# A nanobody against a Legionellales carrier domain

## The starting interface

The target was a carrier domain-containing protein from Legionellales.

Target sequence: MDTLTRLKTMLSQEFGIEISQIDSQSTIQGNLNLDSVDVISLVASIEIKFNISLNEEDLLPIETLQQLADLIDERTKHG

Starting nanobody: QVQLQESGGGLVQAGGSLRLSCAASGSTFNIQRMGWYRQAPGKEREFVATIFRIGRTVYADSVKGRFTISRDNAKNTVYLQMNSLKPEDTAVYYCAVKLGPILGSSPKTFYWGQGTQVTVSS

Predicted starting complex, target first:
């Protein structure tokens, strides 16, 4: 199962966002409305689900869900 | 629409404990997280603690180890157990609920209670 699909499922389960409202170009803070407190929880969930290391600074250049999926893929290859 | 009712505030001596409660009612279907913020006189409202729908908790550094947030899912109620209280914890404590977004519909996702005063005397 690809990273984007896993992210959509995780977002739905953790933040109550309907999967039909999530696509690859959804912006994390805008379209998904995730604030800094939410991002702390998101980072923790990604580290656990994908077994990678990630910090909040890594998300600074990340705007869209696709960009986040690409970052996760990059870290999974090195991990 | 979500309505929030806080309770449990009051006056307590330093070192003491209080337990705050906040019940949410109304359109509570899509609650993403519930939690507490506080505002002392002359200061900006600051984050205290939250609990997410999956049970993960997040605390401000200033309250870690002293405060514990929990929830009763059946009652849509969140609790804040405040131990080892200090005079600097004195503030109005606000219950807050954040709803998940619904694209193309309501812009309001944050709801606040009226606040409950917590006063810690030395």
């Amino acid at each position: 199962m690809d990273t984007l699909t896993r992210l959509k499922t995780m977002l739905s389960q953790e933040f109550g966002i309907e999967i039909s409202q999530i696509d690859s170009q959804s912006t994390i803070q805008g379209n998904l409305n995730l604030d800094s407190v939410d991002v702390i929880s998101l980072v923790a969930s990604i580290e656990i689900k994908f077994n990678i290391s990630l910090n909040e600074e890594d998300l600074l250049p990340i705007e869209t869900l696709q960009q986040l999926a690409d970052l996760i893929d990059e870290r999974t290859k090195h991990g | 629409q979500v309505q929030l009712q806080e309770s449990g505030g009051g006056l307590v001596q330093a070192g003491g404990s209080l337990r705050l409660s906040c019940a949410a009612s109304g359109s509570t279907f899509n609650i993403q997280r519930m939690g507490w913020y506080r505002q002392a006189p002359g200061k900006e409202r600051e984050f205290v603690a939250t609990i997410f729908r999956i049970g993960r908790t997040v605390y401000a550094d200033s309250v870690k180890g002293r405060f514990t947030i929990s929830r009763d899912n059946a009652k849509n109620t969140v609790y804040l157990q405040m131990n080892s209280l200090k005079p600097e914890d004195t503030a109005v404590y606000y219950c807050a609920v954040k709803l998940g977004p619904i694209l193309g519909s309501s812009p309001k996702t944050f709801y606040w209670g009226q606040g409950t005063q917590v006063t810690v005397s030395s």

Residues are numbered sequentially along each chain, without an antibody numbering scheme. All structures and effects here were computed, and none was measured experimentally.

The nanobody sat across two helices and the neighbouring loops. Its R33 (CDR1) formed salt bridges with target D35 and D38, while K98 (CDR3) paired with D38 and hydrogen-bonded to the target's N33 backbone. Binder Q32 and F52 lay against target F15, and R56 in CDR2 paired with target E14. Each mutant was built on and compared with the template, the best design up to that point.

## CDR2 and the contacts with target F15 and D38

The first mutant, R to K at position 53 with K to Y at position 98, ranked far worse. It could not be placed reliably on the target. Binder R53 had rested along target E14, F15 and G16, and tyrosine could not replace K98's salt bridge, though either substitution may have contributed.

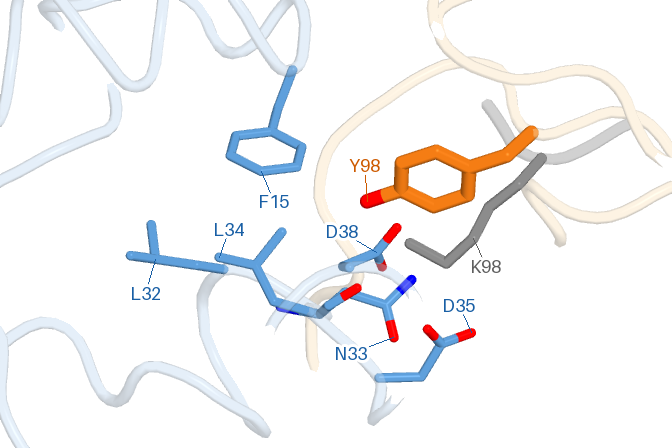
K to Y at position 98, overlaid on the template's pose near target N33, D35 and D38, with the old side chain gray, the new one orange and target residues blue. The close-ups each come from a single predicted structure, whose polar contacts are dashed; a bond that most other predictions lack is treated as absent in the text.

F to Y at position 52 was predicted to be advantageous and became the template. The ring stayed against target F15, D38 and S41, and the residue gained hydrogen bonds to D38's side chain and backbone. The added hydroxyl probably suited this partly polar surface, outweighing the contacts that neighbouring R53 lost.

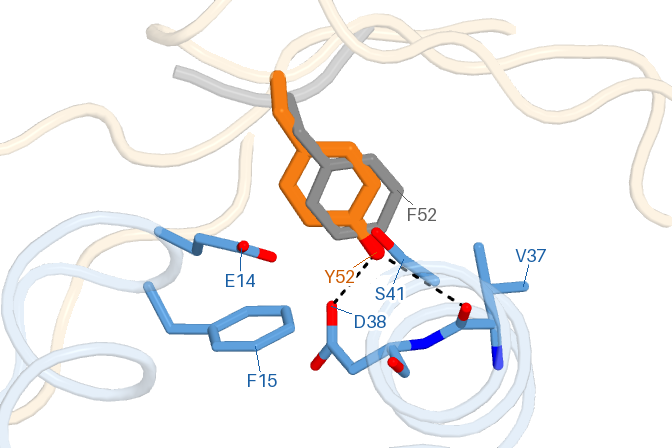
F to Y at position 52, with target F15, V37, D38 and S41.

With Q to E at position 32 and K to H at position 98, predicted affinity fell steeply. No convincing binding mode emerged. The pair added a negative charge and removed a dependable positive one near target D35 and D38, plausibly a poor match for an acidic patch.

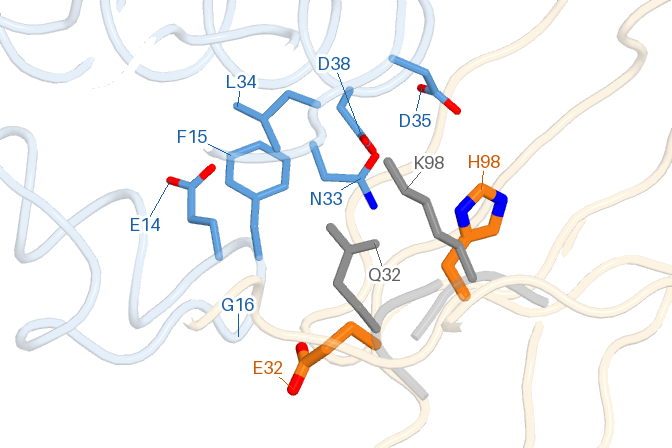
Q to E at position 32 and K to H at position 98, overlaid on the template's pose near target F15, D35 and D38.

## The target's G16 loop and helical face

T to A at position 50 together with G to A at position 100 ranked far better, and both were carried forward. Position 50 only grazed target V37 before and after. The new methyl at position 100 turned a marginal contact into packing against target G16, and binder Q32 regained a hydrogen bond to the F15 backbone. Alanine may also have stiffened CDR3, but neither substitution was tried alone.

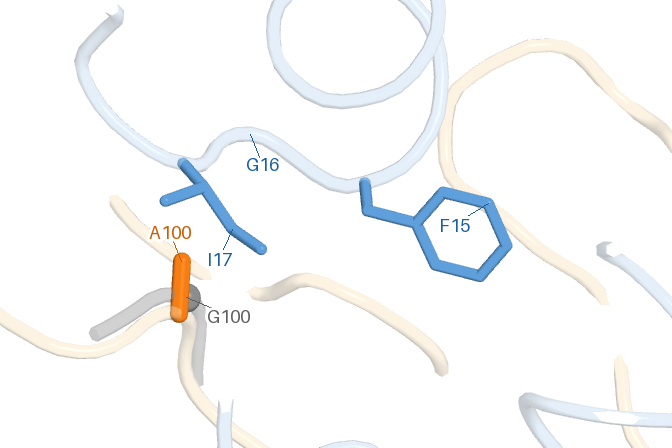
G to A at position 100, with target F15, G16 and I17.

Q to M at position 32 plus V to W at position 58 was predicted to be very damaging. Methionine still touched target F15, but its side chain could not hydrogen-bond to the backbone there. Tryptophan reached target A44 and left V37, while binder R56 lost its packing against S41 and S45, perhaps crowded by the large ring.

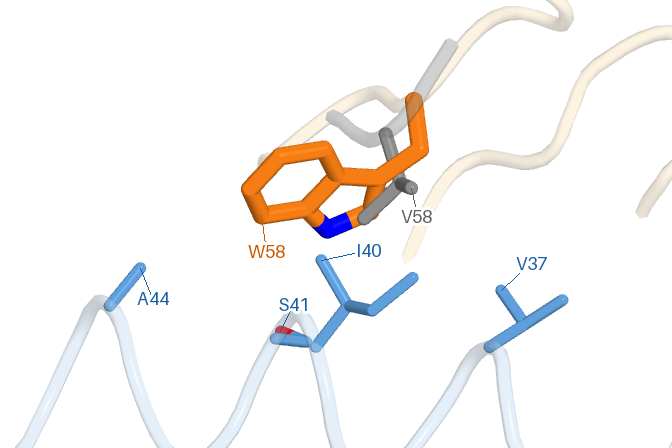
V to W at position 58, with target V37, I40, S41 and A44.

The mutant combining Q to V at position 32 and R to T at position 33 ranked far below the template. Valine kept contact with target F15 without the hydrogen bond. Threonine, short and neutral, scarcely reached target D38 and gave up both of arginine's salt bridges, a likely part of the cost.

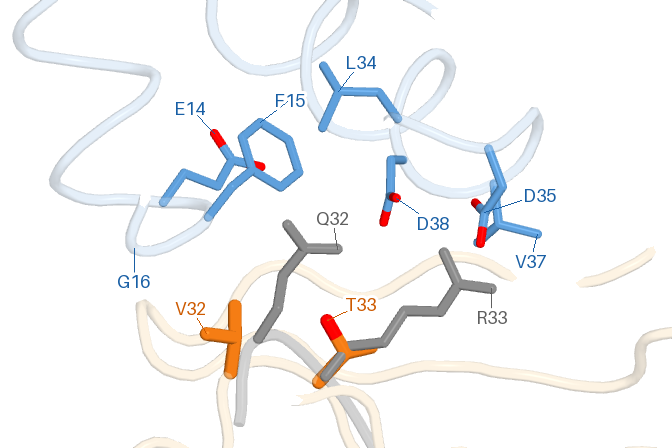
Q to V at position 32 and R to T at position 33, with target F15, D35, V37 and D38.

## Around the target's N33 to D38 stretch

K to R at position 98 lowered predicted affinity sharply. Arginine kept the bond to the target's N33 backbone and formed salt bridges with both D35 and D38, so its own contacts did not explain the drop. Elsewhere, binder Q32 and T109 lost hydrogen bonds, suggesting that the bulkier group disturbed its neighbours. Positive charge alone was apparently insufficient.

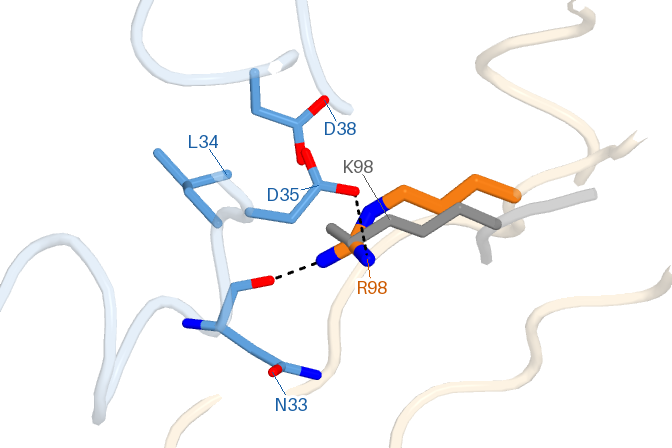
K to R at position 98, with target N33, D35 and D38.

A to T at position 50, a reversion, with Y to H at position 52 ranked much worse. The complex could not be modelled with confidence. Threonine had been compatible with binding in earlier models, which cast suspicion on histidine, probably too short to reproduce tyrosine's bonds to target V37 and D38.

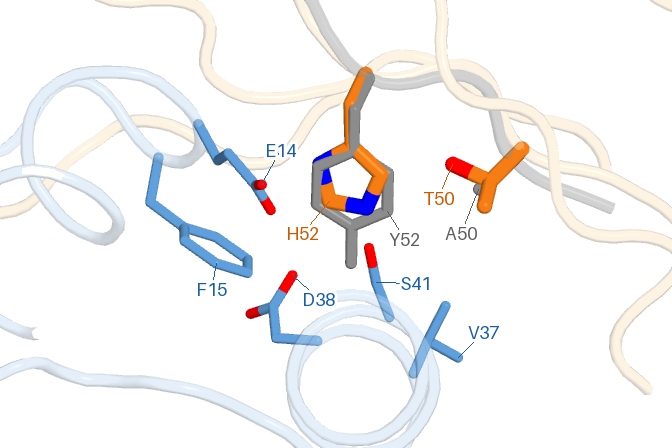
A to T at position 50 and Y to H at position 52, with target F15, V37, D38 and S41.

Predicted affinity also dropped far with K to Q at position 98 and T to S at position 109. The nanobody's placement became uncertain. Both original residues had hydrogen-bonded to target N33, and although both replacements could in principle do so, neutral glutamine could not form a salt bridge with D38.

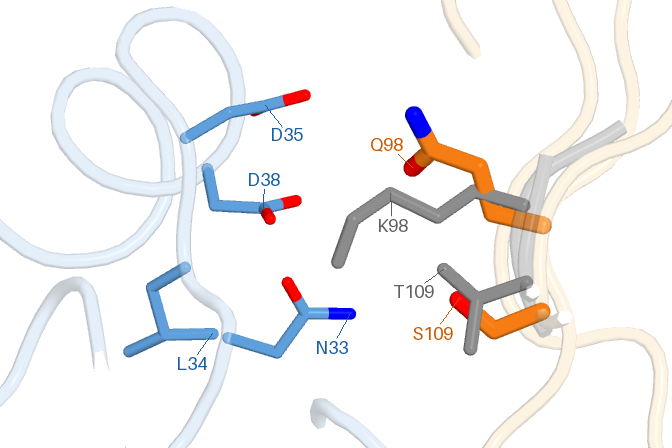
K to Q at position 98 and T to S at position 109, overlaid on the template's pose near target N33, D35 and D38.

P to D at position 101 with T to N at position 109 was predicted to be damaging. Aspartate lay against target N33 where proline had touched hydrophobic I17, and asparagine lost threonine's hydrogen bond to N33. Giving up proline's rigidity may have added to the penalty.

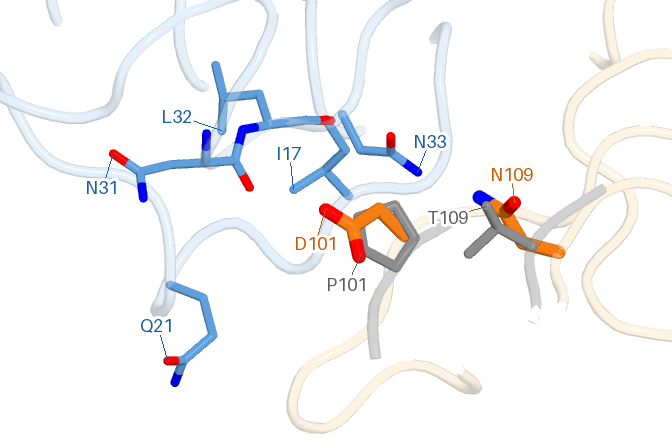
P to D at position 101 and T to N at position 109, with target I17, L32 and N33.

Y to N at position 52 and P to A at position 101 together ranked far worse. No dependable complex was obtained. Both side chains shrank, presumably giving up the ring's cover over target F15 and proline's contact with I17.

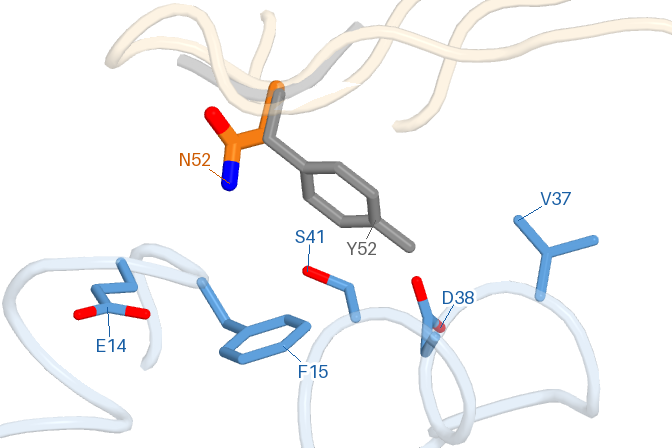
Y to N at position 52, overlaid on the template's pose near target F15, D38 and S41.

For R to F at position 33 with F to I at position 110, the predicted damage was large. Again the binding mode was unresolved. Binder F110 had only brushed target D35, so the likelier cause was an uncharged ring replacing the arginine that bridged D35 and D38.

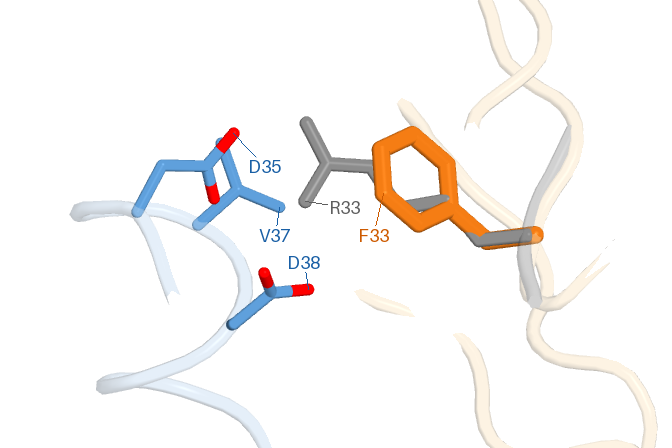
R to F at position 33, overlaid on the template's pose near target D35, V37 and D38.

## CDR2 between target E14 and S41

Y to N at position 52, this time with R to Y at position 56, ranked worse. Asparagine hydrogen-bonded to target E14 but abandoned F15, D38 and S41. The tyrosine at position 56 lay against target S41 and A44, without arginine's salt bridge to E14. Either loss could have mattered.

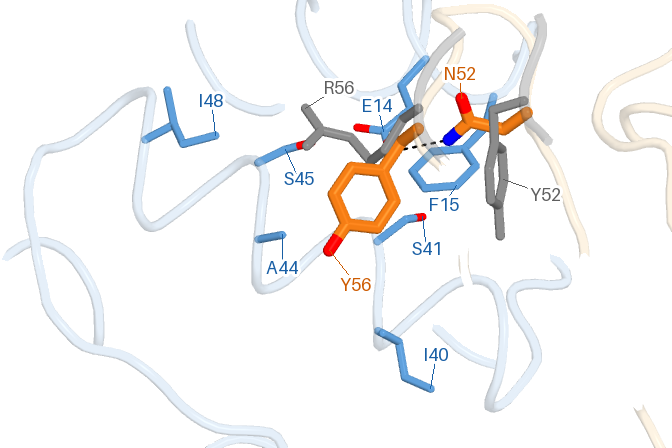
Y to N at position 52 and R to Y at position 56, with target E14, F15, S41 and A44.

Predicted affinity fell with Y to Q at position 52 alone. Glutamine still touched target F15 and hydrogen-bonded to D38 and S41, but lost the bonds to the V37 and D38 backbone. A flexible amide seemed a poor substitute for a broad, rigid ring carrying a hydroxyl.

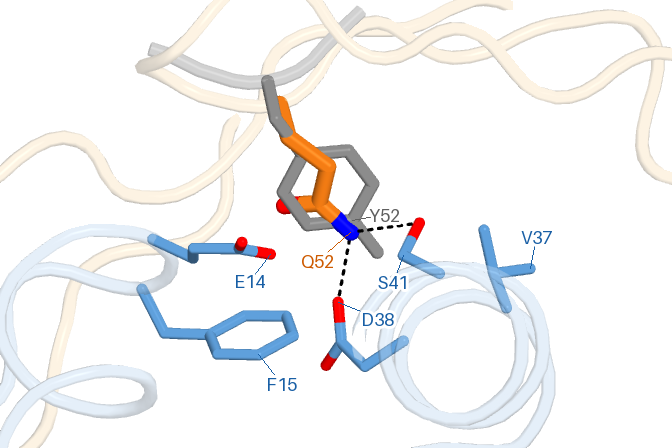
Y to Q at position 52, with target F15, V37, D38 and S41.

## CDR1 and its neighbouring loops

Q to R at position 32 with I to L at position 54 ranked better, and the pair entered the template. Arginine kept the hydrogen bond to the target's F15 backbone, added others to the L32 and N33 backbone, and formed a salt bridge with D38. Leucine extended its contact from target E14 to Q13. Arginine's reach and charge offered an attractive explanation, although its effect was not isolated.

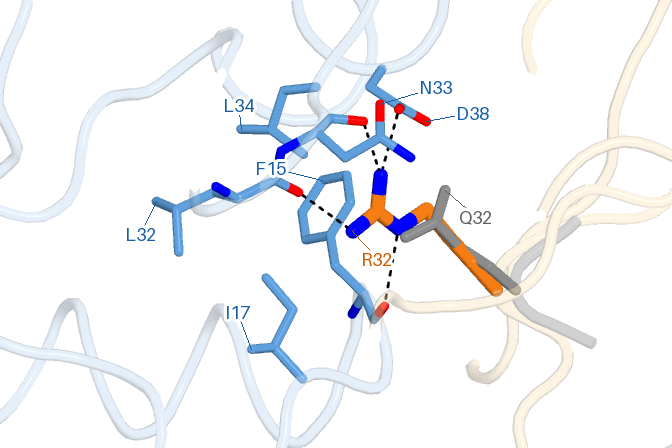
Q to R at position 32, with target F15, L32, N33 and D38.

K to T at position 98 plus P to F at position 101 was predicted to be severely damaging. Threonine held no consistent contact with the target, forfeiting lysine's bonds to N33, D35 and D38. Despite its size, phenylalanine only skimmed N33, whereas proline had nestled against target L32 and N33.

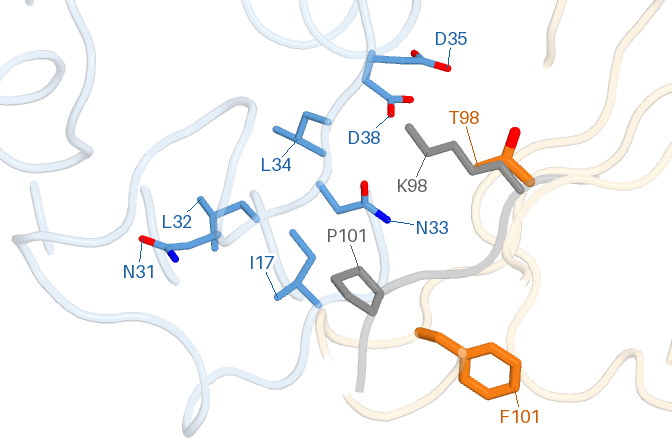
K to T at position 98 and P to F at position 101, with target L32, N33, D35 and D38.

On its own, R to P at position 33 ranked far worse. It yielded no trustworthy arrangement of the two proteins. Like threonine and phenylalanine before it, proline lacked the charge to pair with target D35 and D38, and it may also have distorted the backbone.

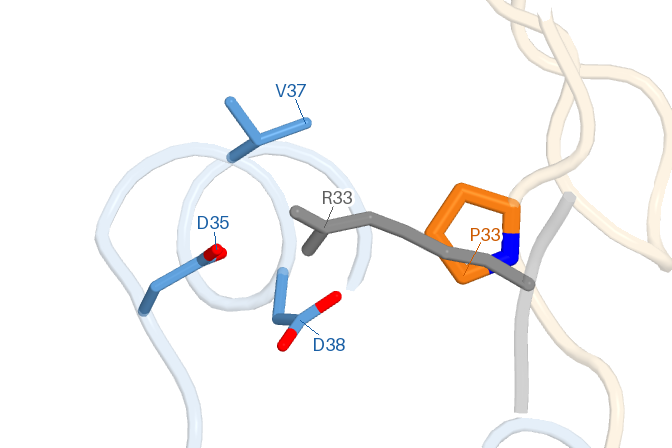
R to P at position 33, overlaid on the template's pose near target D35, V37 and D38.

## What this target wants

The best design carried R32, A50, Y52, L54 and A100. It ranked far better than the start, and its interface was predicted with confidence.

Final nanobody: QVQLQESGGGLVQAGGSLRLSCAASGSTFNIRRMGWYRQAPGKEREFVAAIYRLGRTVYADSVKGRFTISRDNAKNTVYLQMNSLKPEDTAVYYCAVKLAPILGSSPKTFYWGQGTQVTVSS

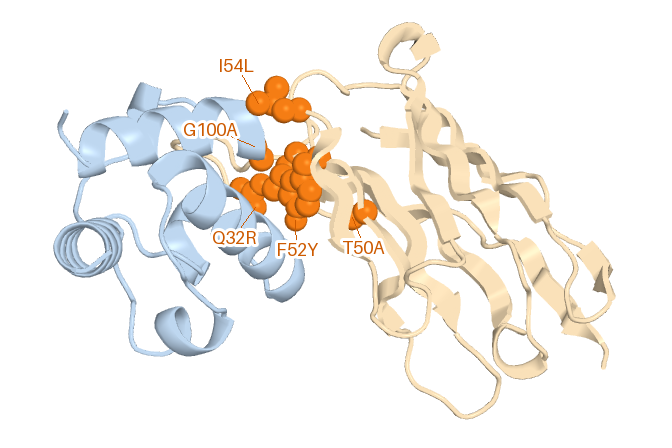
The final complex, with the target pale blue, the binder pale orange and side chains that differ from the start as orange spheres.

The predictions favor long, positively charged side chains around target D35 and D38: arginine at binder position 33, specifically lysine at 98, and probably arginine at 32, where it also reaches the target's backbone. At position 52 they favor tyrosine, which covers target F15 while hydrogen-bonding to D38.

The supporting positions are less certain because they changed only in pairs. There the models favor alanine at binder positions 50 and 100, leucine at 54, arginine at 56 facing target E14, compact valine at 58, proline at 101 and threonine at 109. They argue against removing positive charge opposite the acidic patch, placing acidic side chains nearby, or trading the ring at position 52 for a smaller polar group.